Substitutions in a minibinder against a Brevundimonas monooxygenase

The target is an antibiotic biosynthesis monooxygenase from Brevundimonas sp.

Target sequence: MYGLITRLTANPGQREALTELLVGGLAYRPGCLSYIVALDPQTHDGLWVTEVWMDEAAHKASLAMPETKSFTTRGWPMIATMHDTVVTQPVGGLGLD

Starting binder sequence: SVAMFFIDVWFSLAYFPDEKTVREAIKLVKEKKKEMPEEGIPIVDKALKLINELLEKAKKTDKNDPKYRKAAMKILNKLQKPMLKLVKIWEANN

Modelled complex:
Amino acid sequence: MYGLITRLTANPGQREALTELLVGGLAYRPGCLSYIVALDPQTHDGLWVTEVWMDEAAHKASLAMPETKSFTTRGWPMIATMHDTVVTQPVGGLGLD
Amino acid sequence: SVAMFFIDVWFSLAYFPDEKTVREAIKLVKEKKKEMPEEGIPIVDKALKLINELLEKAKKTDKNDPKYRKAAMKILNKLQKPMLKLVKIWEANN
């Protein structure tokens, strides 16, 4: 499995809209095993995205999909800062069986 | 579209900042420069300078090294506004 943890800061006032795009547009891609969007309770504009993919190739292929491109076209301007994109190696968990 | 082009380059580097992907991004942006209005050329050159800085770092490390990915994202965050401006310039002239 191939994991990603990304911390984002949205533009002021755009966190809710960005969250809706991420949750609604990106949850149902082939090879995606988990896709979780979490608000940062310590900031007005911070959020985390935690992803688990079958493998790296499935994640890379997803970047070419129409669903992904629909998000990036609308969502990219709402991102003030994309912080670390941390790569992980998930070994399992509840909901990943 | 020119918007989709820069978005695709930006996100490919954000997730896959390996040397091969960075070299391909430089090649693609140089080709896109040929289509840009004259007023956009200095901005494309600024973007190419930043992507070349990323290439020099990519040559020396694994793309999944956390220190490298952090440095790469700092460069990519600097690219976003110039690339959005290039999209606006292109749309105003086409």
């Amino acid at each position: 499995m191939y994991g990603l943890i990304t911390r984002l800061t949205a533009n002021p006032g755009q966190r809710e809209a960005l969250t809706e795009l991420l949750v609604g547009g990106l949850a149902y891609r082939p090879g995606c095993l988990s896709y979780i969007v979490a608000l940062d309770p310590q900031t007005h504009d911070g959020l985390w995205v935690t992803e688990v993919w079958m493998d790296e190739a499935a994640h890379k292929a997803s970047l070419a999909m129409p669903e992904t491109k629909s998000f990036t076209t609308r969502g990219w301007p709402m991102i003030a800062t994309m912080h670390d994109t941390v790569v992980t190696q998930p070994v399992g968990g509840l909901g990943l069986d | 579209s020119v918007a989709m082009f820069f978005i695709d380059v930006w996100f490919s580097l954000a997730y896959f900042p390996d040397e091969k992907t960075v070299r391909e991004a430089i090649k693609l942006v140089k080709e896109k420069k040929k289509e840009m209005p004259e007023e956009g050329i200095p901005i494309v050159d600024k973007a190419l300078k930043l992507i070349n800085e990323l290439l020099e770092k990519a040559k020396k490390t694994d793309k999944n090294d956390p220190k490298y990915r952090k440095a790469a994202m700092k460069i990519l965050n600097k690219l976003q506004k110039p690339m959005l401006k290039l999209v606006k310039i292109w749309e105003a002239n086409n």

All structures and binding effects described here are computed predictions, and nothing has been measured.

Trial 1. Arg69Thr shortens a residue in binder helix 4 that hydrogen-bonds to the side chain and backbone of target Thr85 and lies against Thr85 and Val87. By the model's reckoning, the variant is a far weaker binder than the reference, meaning the best design so far, here the starting one. Thr69 only grazes target Asp84. Elsewhere, binder Lys63 loses its salt bridge to target Glu56 and binder Asn64 leaves Val87, while binder Ala14 meets target Met82. Threonine probably lacks the reach to bring a hydrogen-bond donor to this target strand. Arg69 stays.

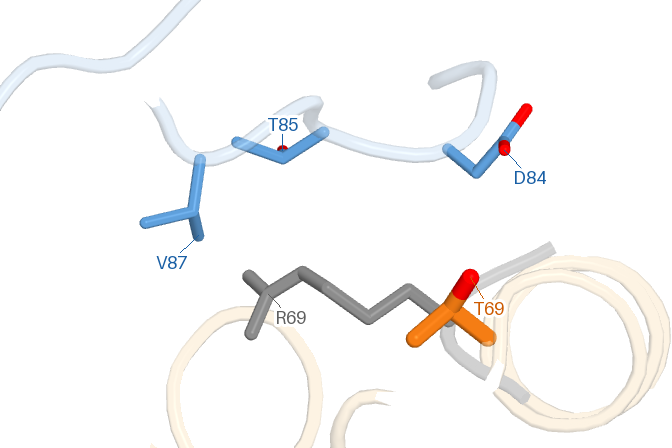
Arg69Thr near target Asp84, Thr85 and Val87, with the old side chain in gray, the new one in orange and the target residues in blue. Each close-up shows one of several predicted models, with close polar atoms joined by dashes; some don't hold up in repeat predictions, and the text doesn't count them.

Trial 2. Asn77Arg places a long, charged side chain in binder helix 4, where the asparagine touches target Thr81 and hydrogen-bonds to the backbone of Met82. Compared with the reference, it is predicted to reduce affinity for the target. Arg77 keeps both interactions and binder Ala14 picks up target Met82, but binder Arg69 loses its hydrogen bond to the Thr85 side chain. The local contacts do not explain the drop, although the larger residue may shift how the helix sits along the strand. Asn77 is retained.

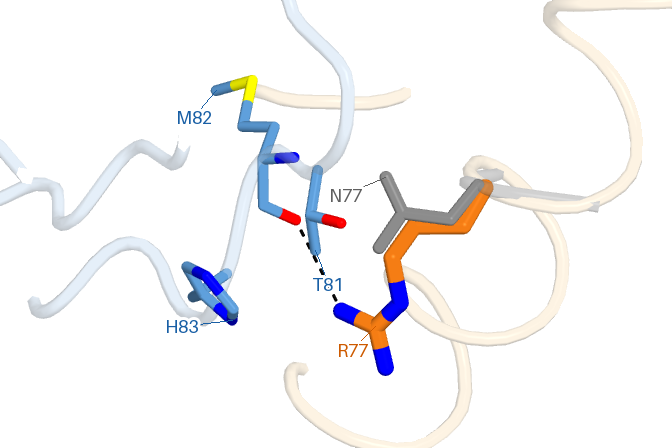
Asn77Arg beside target Thr81, Met82 and His83.

Trial 3. Met4Gln introduces a polar residue of similar length near the start of binder helix 1, where the methionine rests against target Lys69. The substitution probably makes no difference to binding. Gln4 still touches Lys69 and adds a hydrogen bond to target Thr73. A bond at the rim of an interface competes with water, which may be why it brings no clear benefit. The reference is unchanged.

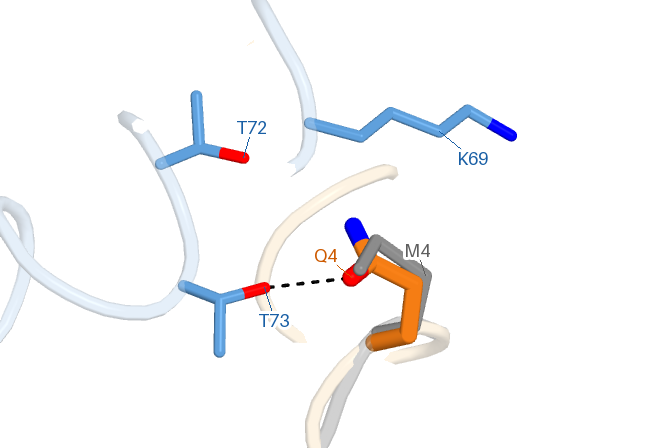
Met4Gln with target Lys69, Thr72 and Thr73.

Trial 4. Tyr15Ile replaces an aromatic residue in binder helix 1 that nestles among target Leu4, His59 and Leu63. For this variant, predicted affinity falls steeply relative to the reference. Ile15 touches His59 and Leu63 but no longer reaches Leu4, and binder Arg69 again loses its bond to the side chain of target Thr85. Isoleucine is hydrophobic too, so the likely problem is shape: a short, branched side chain cannot fill the depth that a ring does. Tyr15 stays.

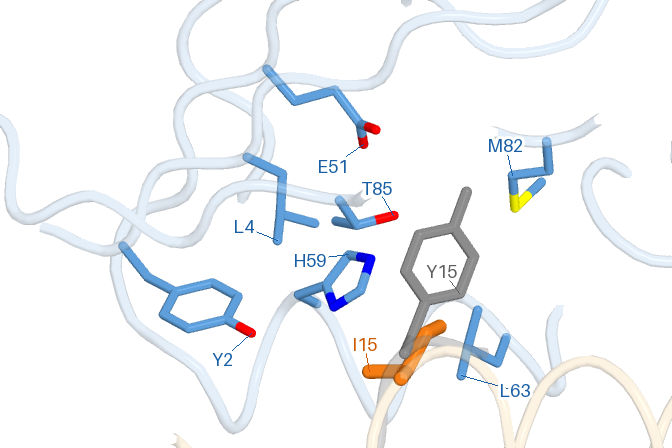
Tyr15Ile among target Tyr2, Leu4, Glu51, His59, Leu63, Met82 and Thr85.

Trial 5. Phe16Tyr adds a hydroxyl to a ring in the binder loop after helix 1, which lies against target Glu56, His59, Lys60 and Leu63. In the model, this is a gain for binding. Tyr16 keeps those contacts and forms hydrogen bonds to His59 and the backbone of Lys60. Binder Ala14 also touches target Met82, though it did so in the unfavorable trials 1 and 2 as well. Tyrosine seems to suit this partly polar helix face because it offers a hydrogen-bonding group without giving up ring surface. This variant becomes the reference.

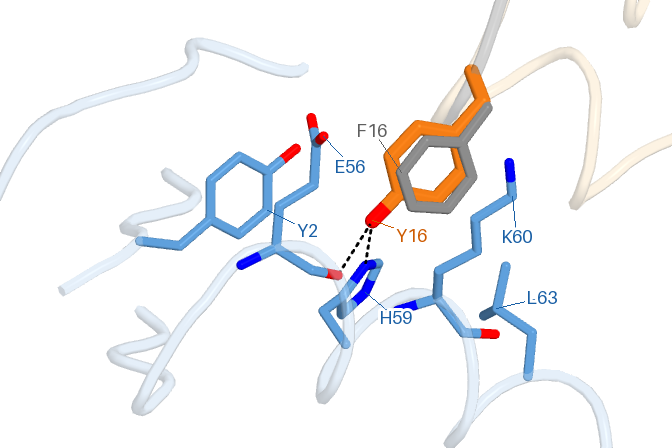
Phe16Tyr near target Tyr2, Glu56, His59, Lys60 and Leu63.

Trial 6. Ala14Gly removes a methyl group from binder helix 1, where the alanine contacts target Met82 and hydrogen-bonds through its backbone to Thr85. The model rates the variant a weaker binder than the reference. Gly14 loses both interactions and merely brushes Thr85. The methyl probably fills a small space beside Met82, and the flexibility of glycine may also loosen the helical turn that presents the backbone. Ala14 is kept.

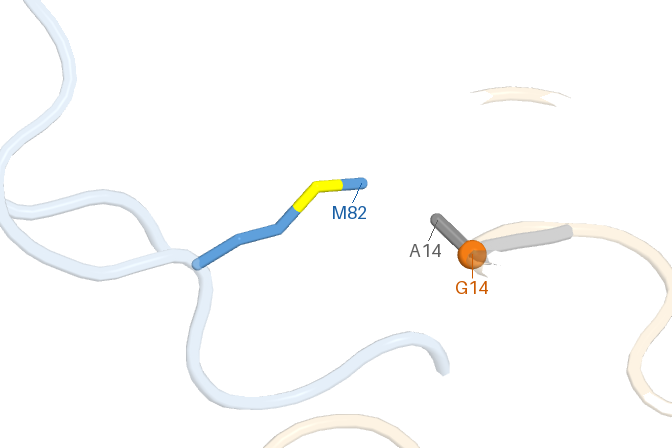
Ala14Gly next to target Met82.

Trial 7. Ile7Ala trims a branched side chain in binder helix 1 that touches target Thr72, Thr73 and Trp76. Compared with the reference, it is predicted to enhance affinity. Ala7 retains Thr73 and Trp76, while binder Phe6 now reaches Trp76 and binder Phe11 reaches target Ile79. Binder Tyr16 loses its hydrogen bond to the backbone of target Lys60. A plausible reading is that isoleucine holds the helices slightly apart, and that alanine, which also favors helical structure, lets its aromatic neighbors settle in. The reference now carries both Phe16Tyr and Ile7Ala.

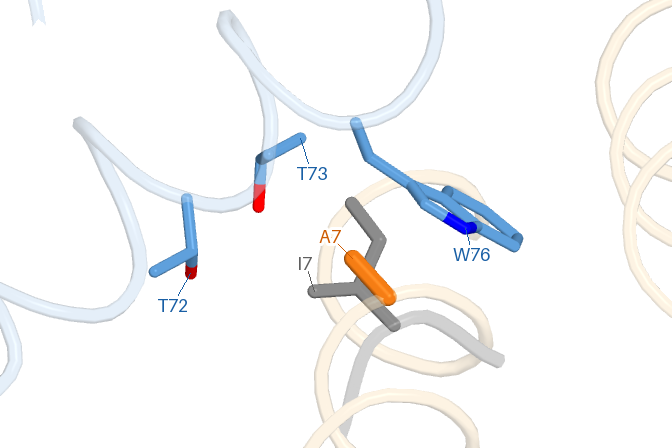
Ile7Ala facing target Thr72, Thr73 and Trp76.

Trial 8. Met4Glu puts a negative charge on the binder residue that leans against target Lys69. It probably leaves binding as it is in the reference. Glu4 maintains the contact but forms no salt bridge, despite the opposite charges. As with glutamine, the aliphatic part of the side chain appears sufficient here, and the group at its tip matters little. Met4 remains.

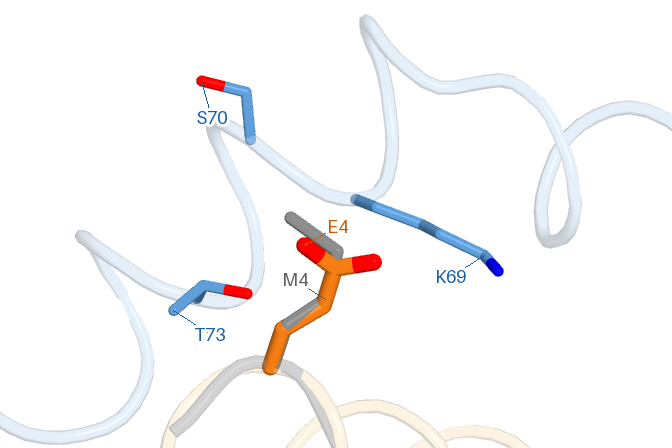
Met4Glu with target Lys69, Ser70 and Thr73.

Trial 9. Asp8Thr removes the charge from a residue in binder helix 1 that contacts target Lys69 and forms a salt bridge with it. Computed affinity stays level with the reference. Thr8 makes only glancing contact with Lys69, and the bridge is gone. That ion pair evidently contributes little, perhaps because water solvates the separated charges about as well as they satisfy each other. The substitution is not carried forward.

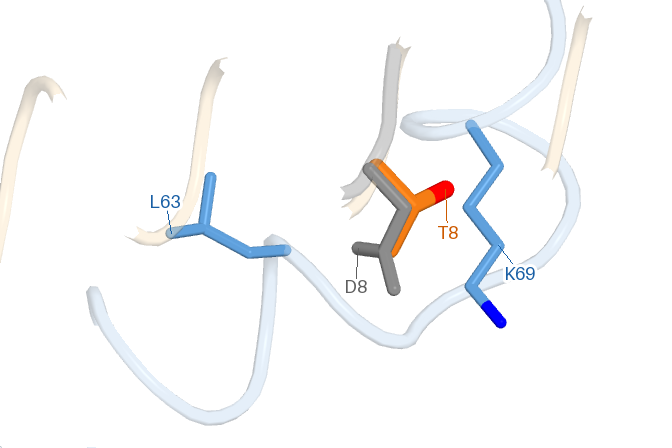
Asp8Thr near target Leu63 and Lys69.

Trial 10. Glu38Lys reverses a charge in binder helix 3, at a position with no lasting contact with the target. The reversal is predicted to be binding-neutral. Lys38 also stays clear of the target, which is the likely reason. A salt bridge appears elsewhere, between binder Lys70 and target Asp84, but brings no evident advantage. The reference keeps Glu38.

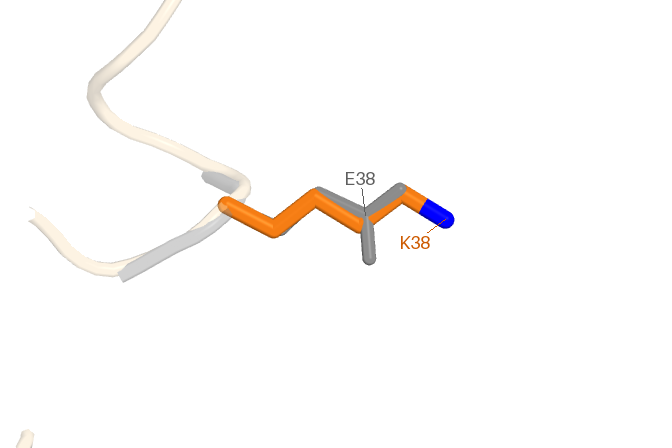
Glu38Lys, with no target residue near enough to be drawn.

Trial 11. Ala71Glu adds an acidic side chain to binder helix 4, where the alanine does not engage the target. By the model's reckoning, the variant binds about as well as the reference. Glu71 finds no target partner either. Although this helix supplies much of the interface, position 71 presumably points away from it and has room for a charge. Ala71 stays.

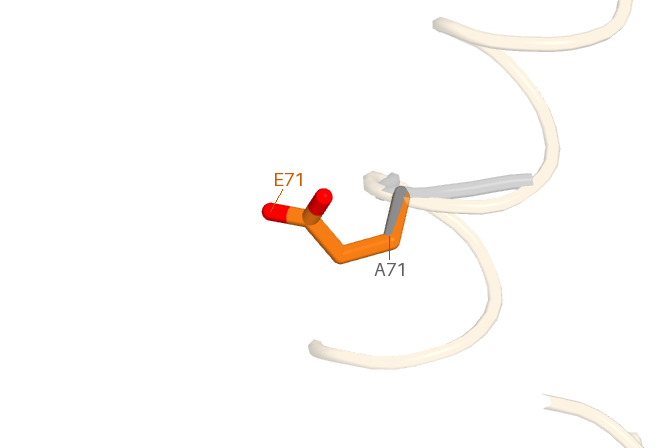
Ala71Glu, with no target residue within drawing range.

Trial 12. Phe6Leu exchanges a ring for an aliphatic side chain in binder helix 1, at a residue that has touched target Trp76 since trial 7. The exchange is expected to preserve the affinity of the reference. Leu6 also rests against Trp76, suggesting that nonpolar surface is enough here and aromatic character is optional. Phe6 is retained.

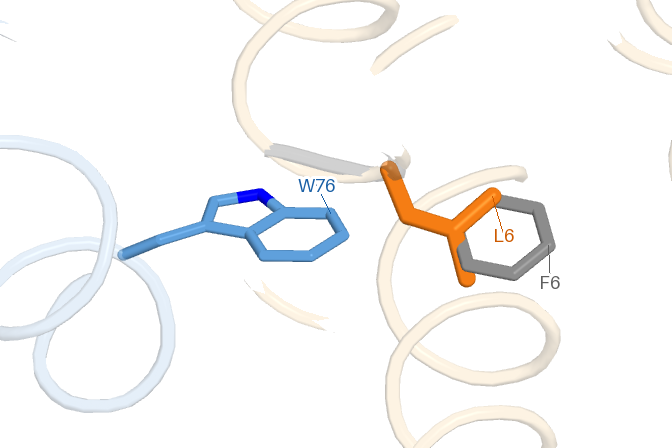
Phe6Leu against target Trp76.

Trial 13. Lys70Met removes a positive charge from binder helix 4, where the lysine just skims target Asp84. This probably has no effect on binding. Met70 is in similarly faint contact with Asp84. Together with trial 10, the result suggests that charge pairing between these residues is of little importance. The reference is unchanged.

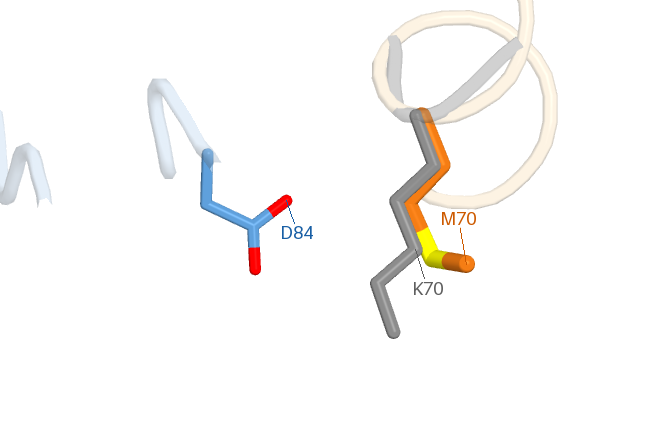
Lys70Met near target Asp84.

Trial 14. Ala14His places an imidazole ring where the binder's alanine meets target Met82 and makes its backbone hydrogen bond to Thr85. Modelled affinity falls relative to the reference. His14 still touches Met82, and binder Phe11 now does too, but the backbone bond disappears and binder Arg69 loses contact with target Val87. The ring probably pushes the binder away from the strand. Since glycine also gives up this bond, the site seems to call for a side chain that is present but small. Ala14 stays.

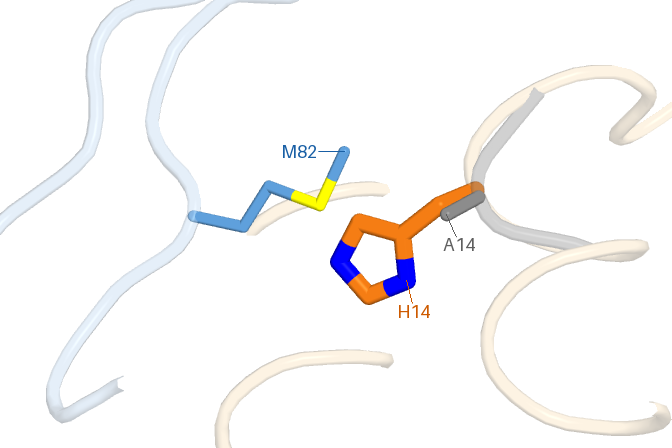
Ala14His beside target Met82.

Trial 15. Tyr15Phe removes the hydroxyl from the binder ring that now contacts target Leu4, His59, Leu63 and Met82. The model finds the substitution binding-neutral. Phe15 keeps all these neighbors and also touches target Thr85. Set beside the large predicted loss with isoleucine, this suggests that the size and flat shape of the ring are what matter, and that the hydroxyl is dispensable. Tyr15 remains in the reference.

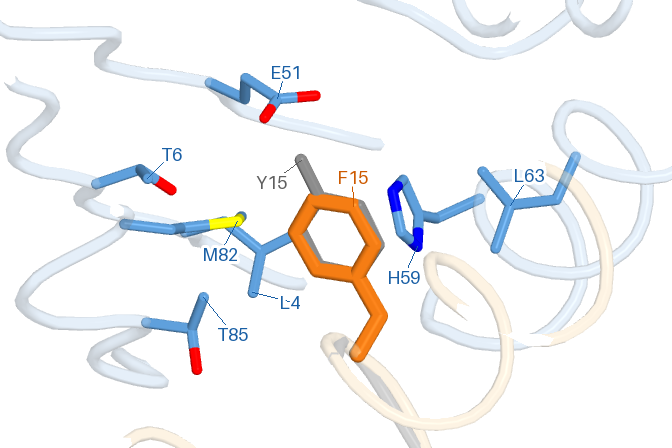
Tyr15Phe among target Leu4, Thr6, Glu51, His59, Leu63, Met82 and Thr85.

Trial 16. Leu84Val shortens a hydrophobic residue in binder helix 4 that lies against target Trp76 and Pro77. In the prediction, the variant is a weaker binder than the reference. Val84 touches the same residues, so the contacts alone do not account for the loss. Valine may cover them less snugly, and its branching close to the backbone is less favorable in a helix. Leu84 is kept.

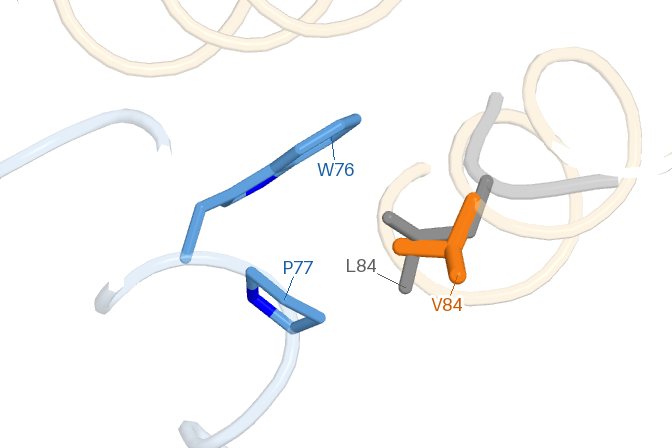
Leu84Val against target Trp76 and Pro77.

Trial 17. Met4Gln is tried again, now with Ala7 and Tyr16 in the binder and with the methionine still touching target Lys69. It is predicted to preserve the affinity of the reference. Gln4 contacts Lys69, this time without the hydrogen bond to target Thr73. The outcome is the same with or without that bond, supporting the view that this is a tolerant rim position. Met4 stays.

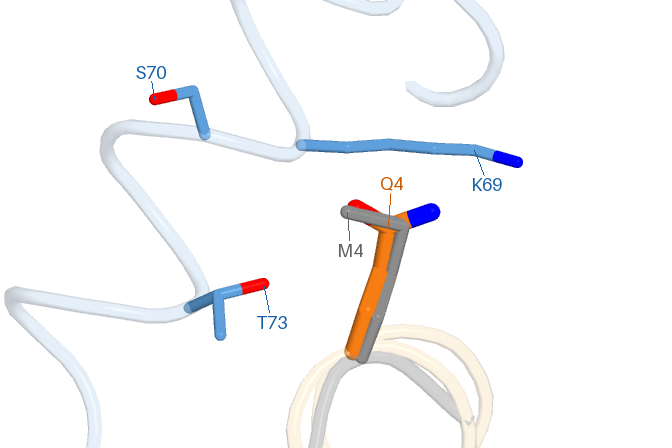
Met4Gln near target Lys69, Ser70 and Thr73.

The best design overall is the reference established in trial 7, which differs from the start by Ile7Ala and Phe16Tyr. It is predicted to bind far better than the starting design, and its interface is modelled with confidence.

Final binder sequence: SVAMFFADVWFSLAYYPDEKTVREAIKLVKEKKKEMPEEGIPIVDKALKLINELLEKAKKTDKNDPKYRKAAMKILNKLQKPMLKLVKIWEANN

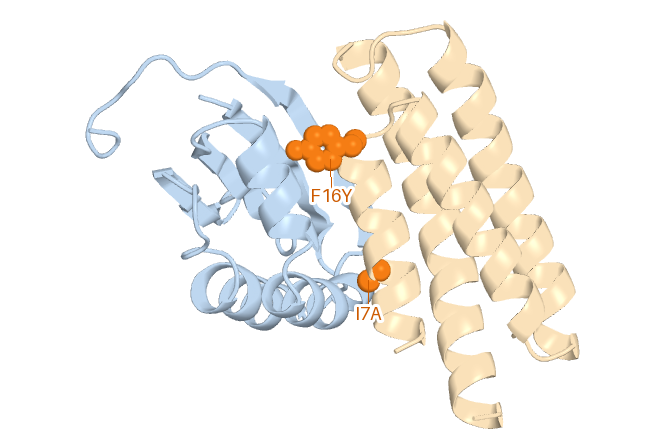
The whole final complex, with the target in pale blue, the binder in pale orange and the side chains that differ from the start as orange spheres.

Against this target, the predictions favor a pair of neighboring aromatic rings on the binder. Position 15 needs one that reaches target Leu4 between His59, Leu63 and Met82, and either tyrosine or phenylalanine serves. At position 16 tyrosine is preferred, apparently because it can hydrogen-bond to target His59 while lying along that helix.

Along the target strand from Thr81 to Val87, the predictions favor arginine at binder position 69, with the length to hydrogen-bond to Thr85, and asparagine at 77, bonded to the Met82 backbone. Position 14 does best with alanine, which touches Met82 and keeps its own backbone within reach of Thr85.

Around target Trp76, they favor a close nonpolar fit: alanine at binder position 7, leucine at 84, and phenylalanine or leucine at 6. Binder Trp10, Phe11, Gln80 and Met83 also surround Trp76, and binder Met73 touches target Met82, but these were never varied and their individual importance is unknown.

The substitutions to avoid, on these predictions, are above all a short side chain at binder position 69 or isoleucine in place of the ring at 15, followed by glycine or histidine at 14, arginine at 77 and valine at 84. Binder positions 4, 8, 38, 70 and 71 tolerate the changes tried, and adjusting charge there is predicted to offer little.